Target, a minor capsid protein from Coriobacteriales: MSIAVDVITAGIDLATAPAECKRRQVLYARRCAFTMRKYVPVLETPLRSSEPVNSDYGAGILTWNTPYAARQYYEPMNHTDPATTDHWDEKCQREDGDDLREFARRLYMDY

Starting minibinder: MKELIKIVKELLKELEEYPHGIESIKKKIKIEDGEFYFIFDDNIFRILLVDKNSVTMFISYDPKFVLENLLKKLQ

Predicted complex (target, then binder):
């Protein structure tokens, strides 16, 4: 566990160090988090709301932290809001991925 | 950690061969208390760590730059 987390955290910090890259990374990570949020389950209300408090957008890290986070990510369950789902990143990729790719491309071209 | 290095090298090679994006790839590395994934599809590159109490993902707009620097750190 700690080795994998250390690799993600340390590598990301170093890999995105140039100031312009950091600015683009913050904008990109925030856009992804916001776009993805509507797909995050609300059955345990803290899951969706835990992300903004635990994320580090400058590092490109999104974090959902609740006692049942893994279960809600892996297991299909009955959801009150039909937009929400397990594997919410995969639904975001399917539904909004083209928009996010275009956003990323514009970060390079417009700035 | 040798398996991780191999996966990173494979992803870098595919990015070189397919500059418009990598075919959808989901690579899982089982660790003692969780699961660690590289998820690479046409639209969103992400490195995902799933643990009982957390889902953590690194998302980047520039996956080649990230993977190159990650490889340097692992070696």
């Amino acid at each position: 566990m700690s080795i994998a987390v250390d690799v993600i955290t340390a590598g990301i910090d170093l890999a995105t160090a140039p100031a312009e890259c950091k600015r683009r990374q913050v904008l990109y990570a925030r856009r992804c988090a916001f776009t993805m949020r509507k797909y995050v389950p609300v059955l345990e209300t803290p899951l969706r709301s835990s992300e903004p408090v635990n994320s580090d957008y400058g590092a490109g890290i999104l974090t959902w932290n609740t006692p049942y986070a893994a279960r809600q990510y892996y297991e299909p369950m009955n959801h009150t809001d039909p937009a929400t789902t397990d594997h919410w990143d995969e639904k975001c990729q399917r539904e909004d991925g083209d928009d996010l790719r275009e956003f990323a491309r514009r970060l390079y071209m417009d700035y | 950690m040798k398996e991780l290095i191999k996966i990173v090298k494979e992803l870098l090679k595919e990015l070189e061969e397919y500059p418009h994006g990598i075919e959808s790839i989901k690579k899982k590395i089982k660790i003692e208390d969780g699961e660690f994934y590289f998820i690479f599809d046409d639209n969103i590159f992400r490195i995902l760590l799933v643990d009982k109490n957390s889902v953590t993902m690194f998302i980047s707009y520039d996956p080649k730059f990230v993977l190159e620097n990650l490889l340097k750190k692992l070696q």

The site centres on a target strand running from Gly60 to Asn65, which pairs with the binder's fourth strand. Helices surround it, presenting the target's Tyr28 and Tyr108, its Tyr73 and Tyr74, and a polar stretch including Asp89, Glu90 and Gln93. All structures and binding effects here are computed, not measured.

Each trial alters the best binder so far, the incumbent. From here on, residues are the binder's unless marked as the target's.

## Trial 1

If glutamate 35 to valine, isoleucine 39 to tyrosine and aspartate 62 to isoleucine are the only differences from the incumbent, does binding stay the same?

Result: No, it is predicted to decrease. Tyr39 gains a hydrogen bond to target Glu90, but the two new aliphatic side chains cannot keep those to target Tyr74 and Tyr108. That trade may explain the drop.

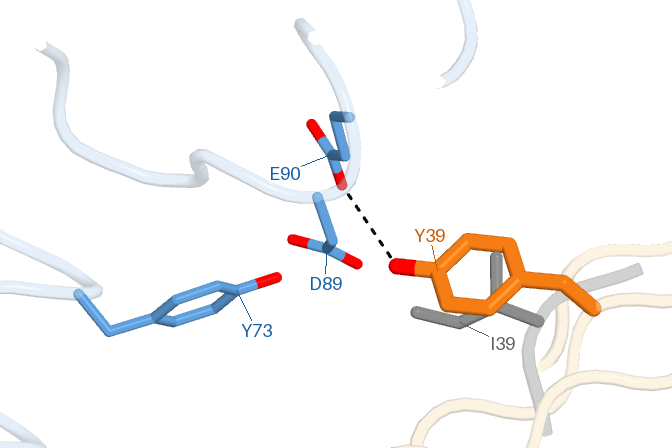
Isoleucine 39 to tyrosine, with the old side chain gray, the new one orange and target Tyr73, Asp89 and Glu90 blue. Each close-up shows one of several predicted models, with close polar atoms joined by dashes; the text goes by what most predictions agree on, which may be fewer bonds.

## Trial 2

Do leucine 49 to glutamate, phenylalanine 65 to glycine and leucine 74 to arginine together favour or disfavour binding?

Result: Neither, by prediction, so the incumbent stays. Packing against target Ala4, Val5 and Ala15 fades, perhaps offset by a salt bridge from Arg74 to target Asp6.

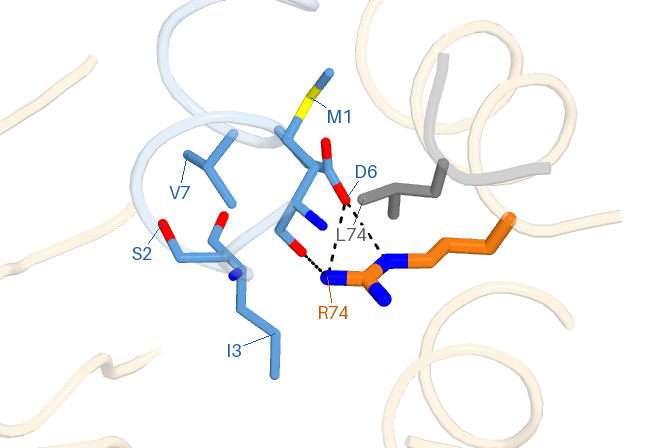
Leucine 74 to arginine, with target Ile3, Asp6 and Val7.

## Trial 3

Before ordering the aspartate 51 to lysine variant, should we expect better or worse binding?

Result: Far better in the prediction, and it becomes the incumbent. Either side chain only grazes target Ala70, so direct contacts do not explain the gain. Elsewhere, Asp41 and Arg46 gain hydrogen bonds to target Gln93, and Asp42 forms a salt bridge with target Arg101.

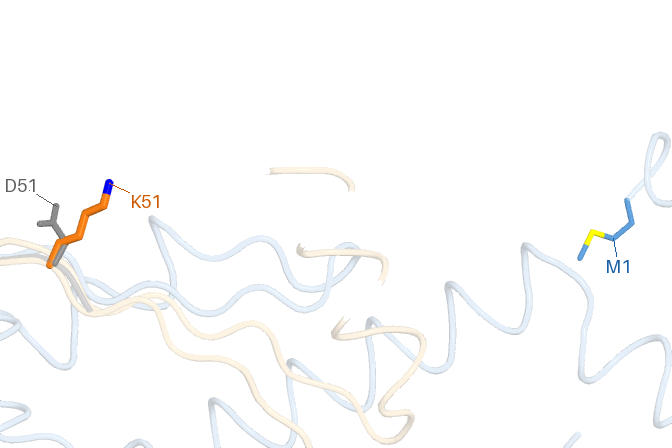
Aspartate 51 to lysine, with target Met1.

## Trial 4

Does a variant with asparagine 43 to alanine, arginine 46 to tyrosine and asparagine 53 to aspartate lose affinity?

Result: Yes, the predicted loss is large. Tyr46 hydrogen-bonds to target Asp89 but gives up arginine's salt bridge there and its bond to target Gln93. Ala43 loses contact with target Arg101, and Asp53 with target Pro67. No single change can be blamed.

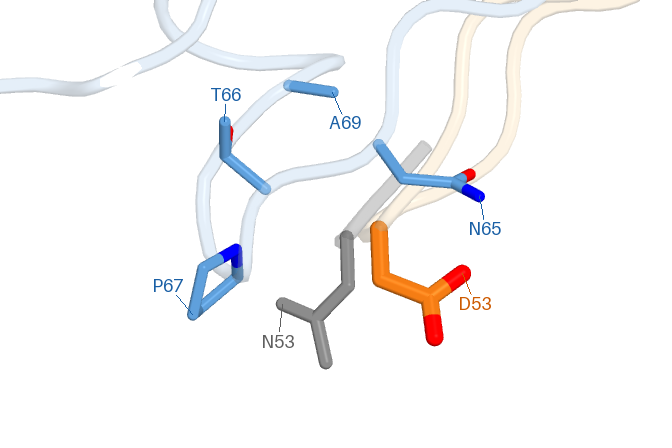
Asparagine 53 to aspartate, with target Asn65, Thr66, Pro67 and Ala69.

## Trial 5

With aspartate 42 to proline, asparagine 43 to serine and asparagine 53 to aspartate, does binding stay the same?

Result: No, modelled binding decreases. Proline cannot keep the salt bridge to target Arg101, and the shorter Ser43 no longer lies against that arginine, suggesting that this loop's hold on it matters. Asp53 again loses target Pro67.

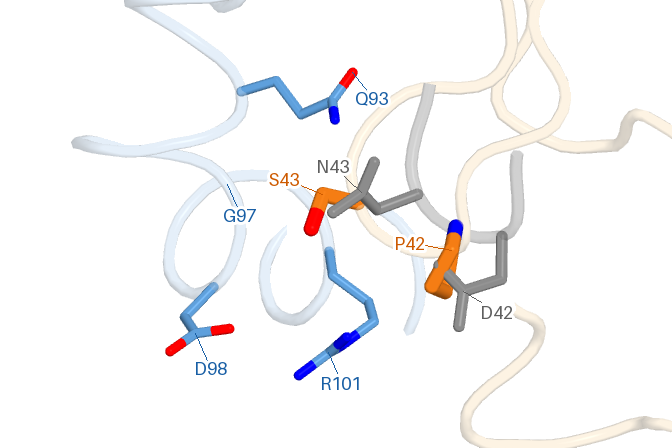
Aspartate 42 to proline and asparagine 43 to serine, with target Gln93, Gly97, Asp98 and Arg101.

## Trial 6

What is the effect on binding of glutamate 35 to aspartate, phenylalanine 58 to isoleucine and isoleucine 59 to arginine?

Result: They are predicted to disfavour it. Asp35 and Ile58 keep their predecessors' partners. Arg59 reaches target Gln93 but loses packing with target Leu62 and the backbone bond to target Gly60. A charged side chain probably suits this hydrophobic spot poorly.

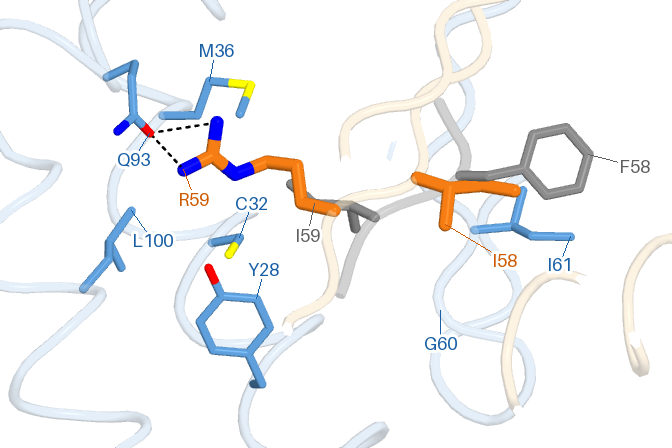
Isoleucine 59 to arginine and phenylalanine 58 to isoleucine, with target Cys32, Gly60, Ile61 and Gln93.

## Trial 7

Would a variant with tyrosine 37 to lysine, lysine 51 to arginine and methionine 57 to arginine bind better or worse?

Result: Far worse, as computed, and the binder shifts position. Lys37 trades target Tyr74 for a salt bridge with target Glu90, while Arg51 still only grazes the target. Arg57 abandons methionine's packing against target Met36, Trp64 and Asp89, plausibly because a charge is costly to bury.

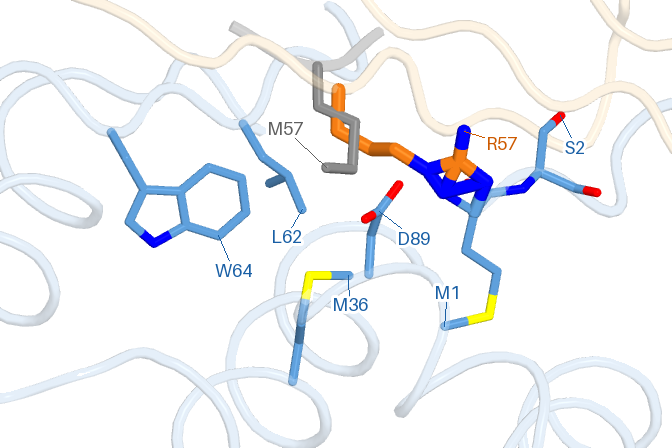
Methionine 57 to arginine, with target Met36, Leu62, Trp64 and Asp89.

## Trial 8

Is affinity lost with tyrosine 37 to phenylalanine, aspartate 41 to glutamate and lysine 51 to glutamine?

Result: Yes, predicted affinity falls. Phe37 still lies against target Tyr74 but has no hydroxyl to bond with it. The longer Glu41 loses the hydrogen bond to target Gln93, and Gln51 removes the helpful lysine. Any of these could contribute.

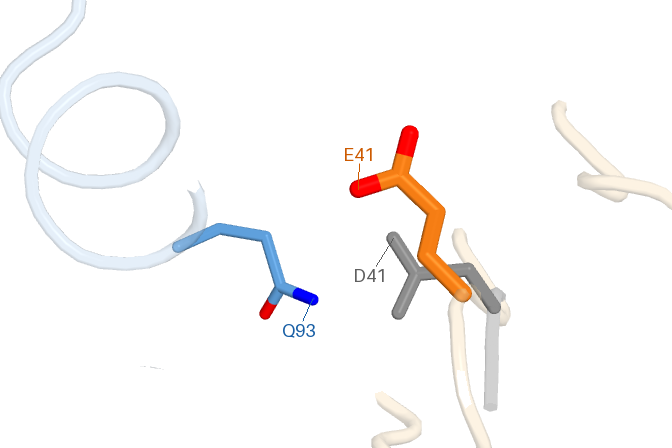
Aspartate 41 to glutamate, with target Gln93.

## Trial 9

If we change lysine 26 to arginine, asparagine 53 to aspartate and asparagine 69 to glutamine, does binding stay the same?

Result: No, it is predicted to increase, and all three are carried forward. Arg26 turns a glancing contact with target Glu90 into a salt bridge. Gln69 swaps a hydrogen bond for packing at target Ala59. This time Asp53 keeps target Pro67 and adds a bond to the backbone of target Tyr68, so its effect seems to depend on context.

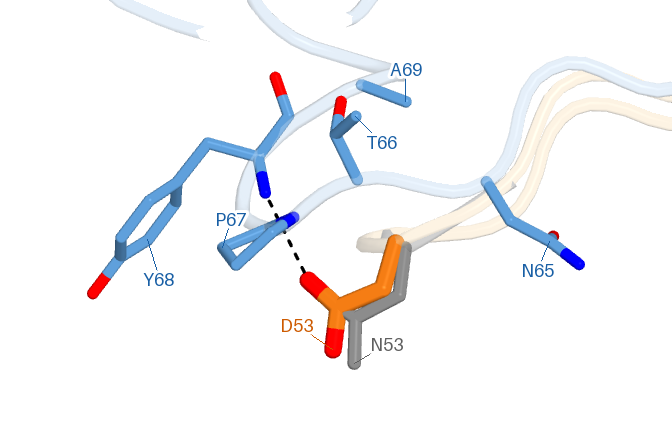
Asparagine 53 to aspartate, with target Thr66, Pro67 and Tyr68.

## Trial 10

Does threonine 56 to histidine favour or disfavour binding?

Result: It disfavours binding in the model. Threonine only brushes the target strand, whereas histidine touches target Ile8 and hydrogen-bonds to target Thr63. Yet neighbouring Val55 loses target Tyr73. The ring may disturb the fit, or threonine may simply suit a strand better.

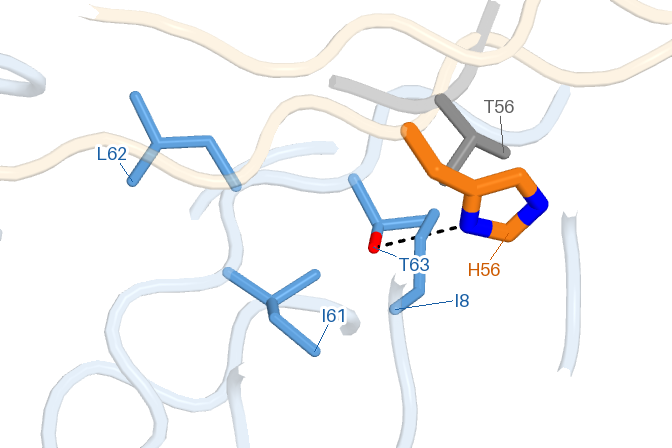
Threonine 56 to histidine, with target Ile8, Ile61, Leu62 and Thr63.

## Trial 11

Would leucine 48 to valine give a better or worse binder to order?

Result: Neither; predicted binding is about the same, and leucine stays. Both side chains rest against target Tyr73, which apparently accepts the smaller hydrophobic partner.

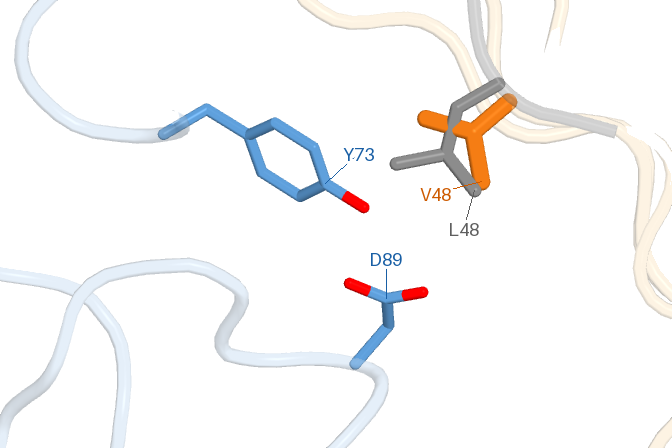
Leucine 48 to valine, with target Tyr73 and Asp89.

## Trial 12

Does combining arginine 26 to asparagine, arginine 46 to methionine and tyrosine 61 to phenylalanine cost affinity?

Result: Yes, computed affinity drops sharply. Removing both arginines eliminates their salt bridges with target Asp89 and Glu90, and Met46 cannot replace the hydrogen bond to target Gln93. Phe61 keeps most of tyrosine's packing, so the lost polar contacts are the likelier cause.

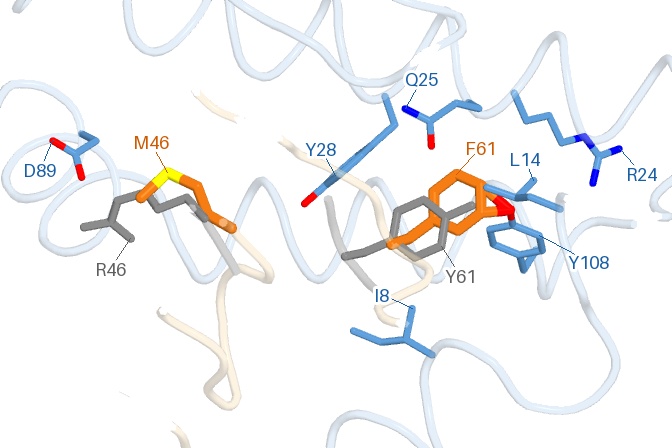
Tyrosine 61 to phenylalanine and arginine 46 to methionine, with target Arg24, Tyr28, Asp89 and Tyr108.

## Trial 13

If valine 55 to phenylalanine is the only difference, does binding stay the same?

Result: No, it is expected to decrease. Phenylalanine keeps the backbone bond to target Trp64 and still meets target Tyr73 and Trp88, but loses target Ala69. The compact valine probably fits better among these rings.

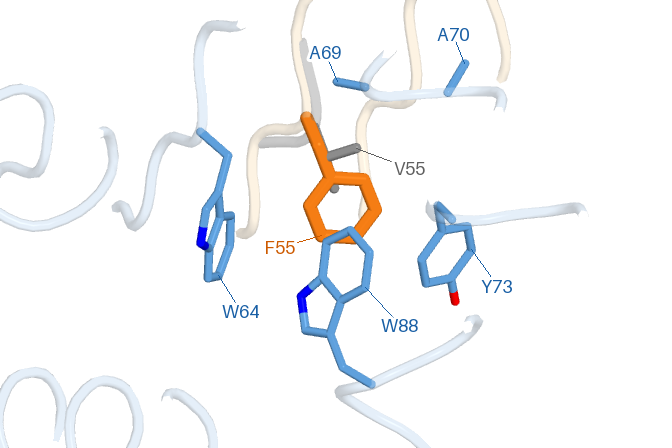
Valine 55 to phenylalanine, with target Trp64, Ala69, Tyr73 and Trp88.

## Trial 14

Do glutamate 35 to arginine, aspartate 53 to glutamine and phenylalanine 58 to methionine favour or disfavour binding?

Result: They strongly disfavour it, by prediction. Arg35 loses the hydrogen bond to target Tyr74, Gln53 loses the one to the backbone of target Tyr68, and Met58 leaves target Ile61 for target Gly11. Carboxylates may be the better acceptors at the first two positions.

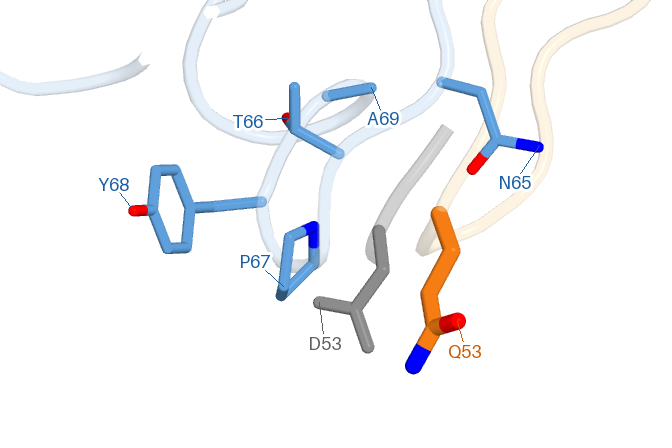
Aspartate 53 to glutamine, with target Thr66, Pro67 and Tyr68.

## Trial 15

Should an order with methionine 1 to serine, arginine 46 to tyrosine and lysine 73 to tyrosine bind better or worse?

Result: Better, as predicted, and this becomes the incumbent. Positions 1 and 73 make no lasting target contact before or after. Tyr46 replaces arginine's salt bridges with a hydrogen bond to target Asp89, Arg26 moves from target Glu90 to target Gln93, and Asn43 gains a bond to target Asp98. These exchanges do not clearly explain the gain, and Tyr46 also featured in the large loss of trial 4.

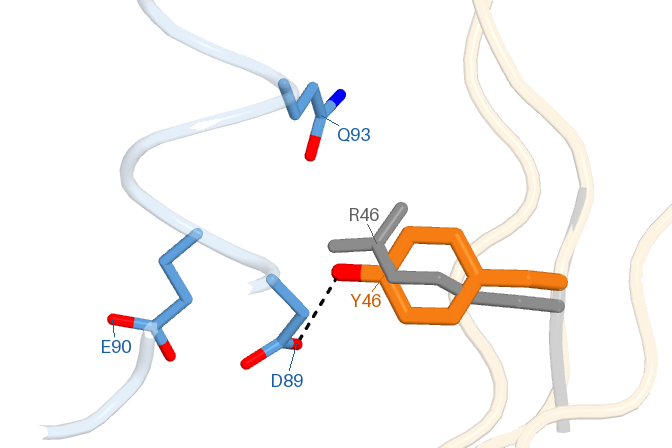
Arginine 46 to tyrosine, with target Asp89, Glu90 and Gln93.

## Trial 16

Does a variant with valine 55 to threonine, tyrosine 61 to glutamate and phenylalanine 65 to tyrosine lose affinity?

Result: Yes, modelled affinity is lost. The polar Thr55 loses target Ala69, and Glu61 loses target Arg24. New hydrogen bonds, from Glu61 to target Tyr108 and from Tyr65 to the backbone of target Gly58, apparently do not compensate.

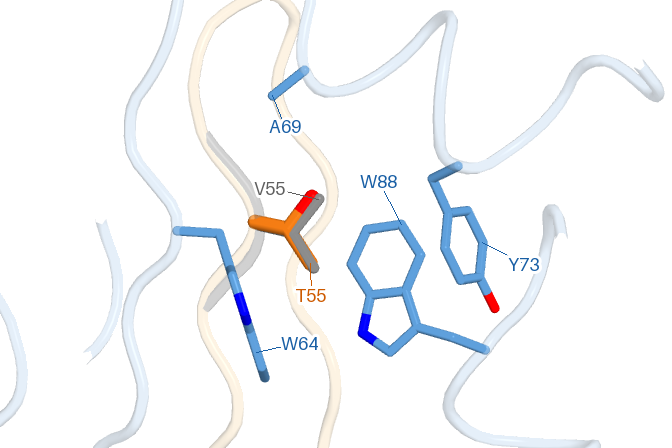
Valine 55 to threonine, with target Trp64, Ala69, Tyr73 and Trp88.

## What the target wants

The best design comes from trial 15, keeps the changes of trials 3 and 9, and is predicted to bind far better than the start: SKELIKIVKELLKELEEYPHGIESIRKKIKIEDGEFYFIFDDNIFYILLVKKDSVTMFISYDPKFVLEQLLKYLQ

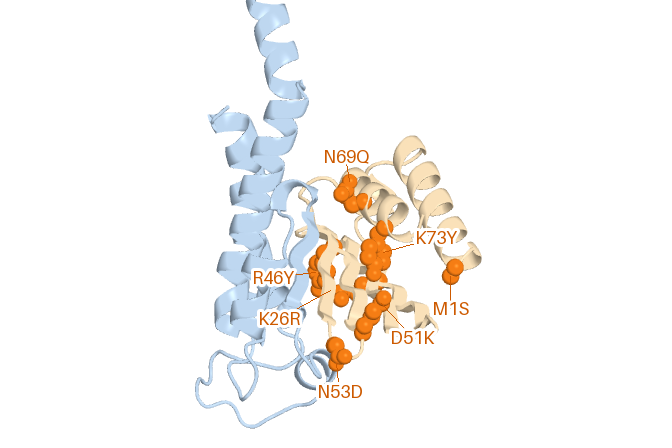
The final complex, with the target pale blue, the binder pale orange and side chains that differ from the start as orange spheres.

The predictions favour a hydrophobic strand in which Val55, Met57 and Ile59 pair with the backbone of target Trp64, Leu62 and Gly60. Leucine or valine serves at 48, beside target Tyr73, and Tyr61 lays a ring against target Arg24 and Tyr28.

Around this core they favour hydrogen-bonding side chains: Glu35 and Tyr37 for target Tyr74, Asp53 for the backbone of target Tyr68, and Arg26, Asp41, Asp42, Asn43 and Tyr46 for the stretch from target Asp89 to Arg101. Most of these preferences are inferred from grouped changes. The clearest single gain is lysine in place of aspartate at 51, although it hardly touches the target.

The predictions argue against rings at 55 or 56 and, less directly, against arginine at 57 or 59 and against removing the polar partners of target Tyr74 and Arg101. A new contact alone does not ensure better predicted binding.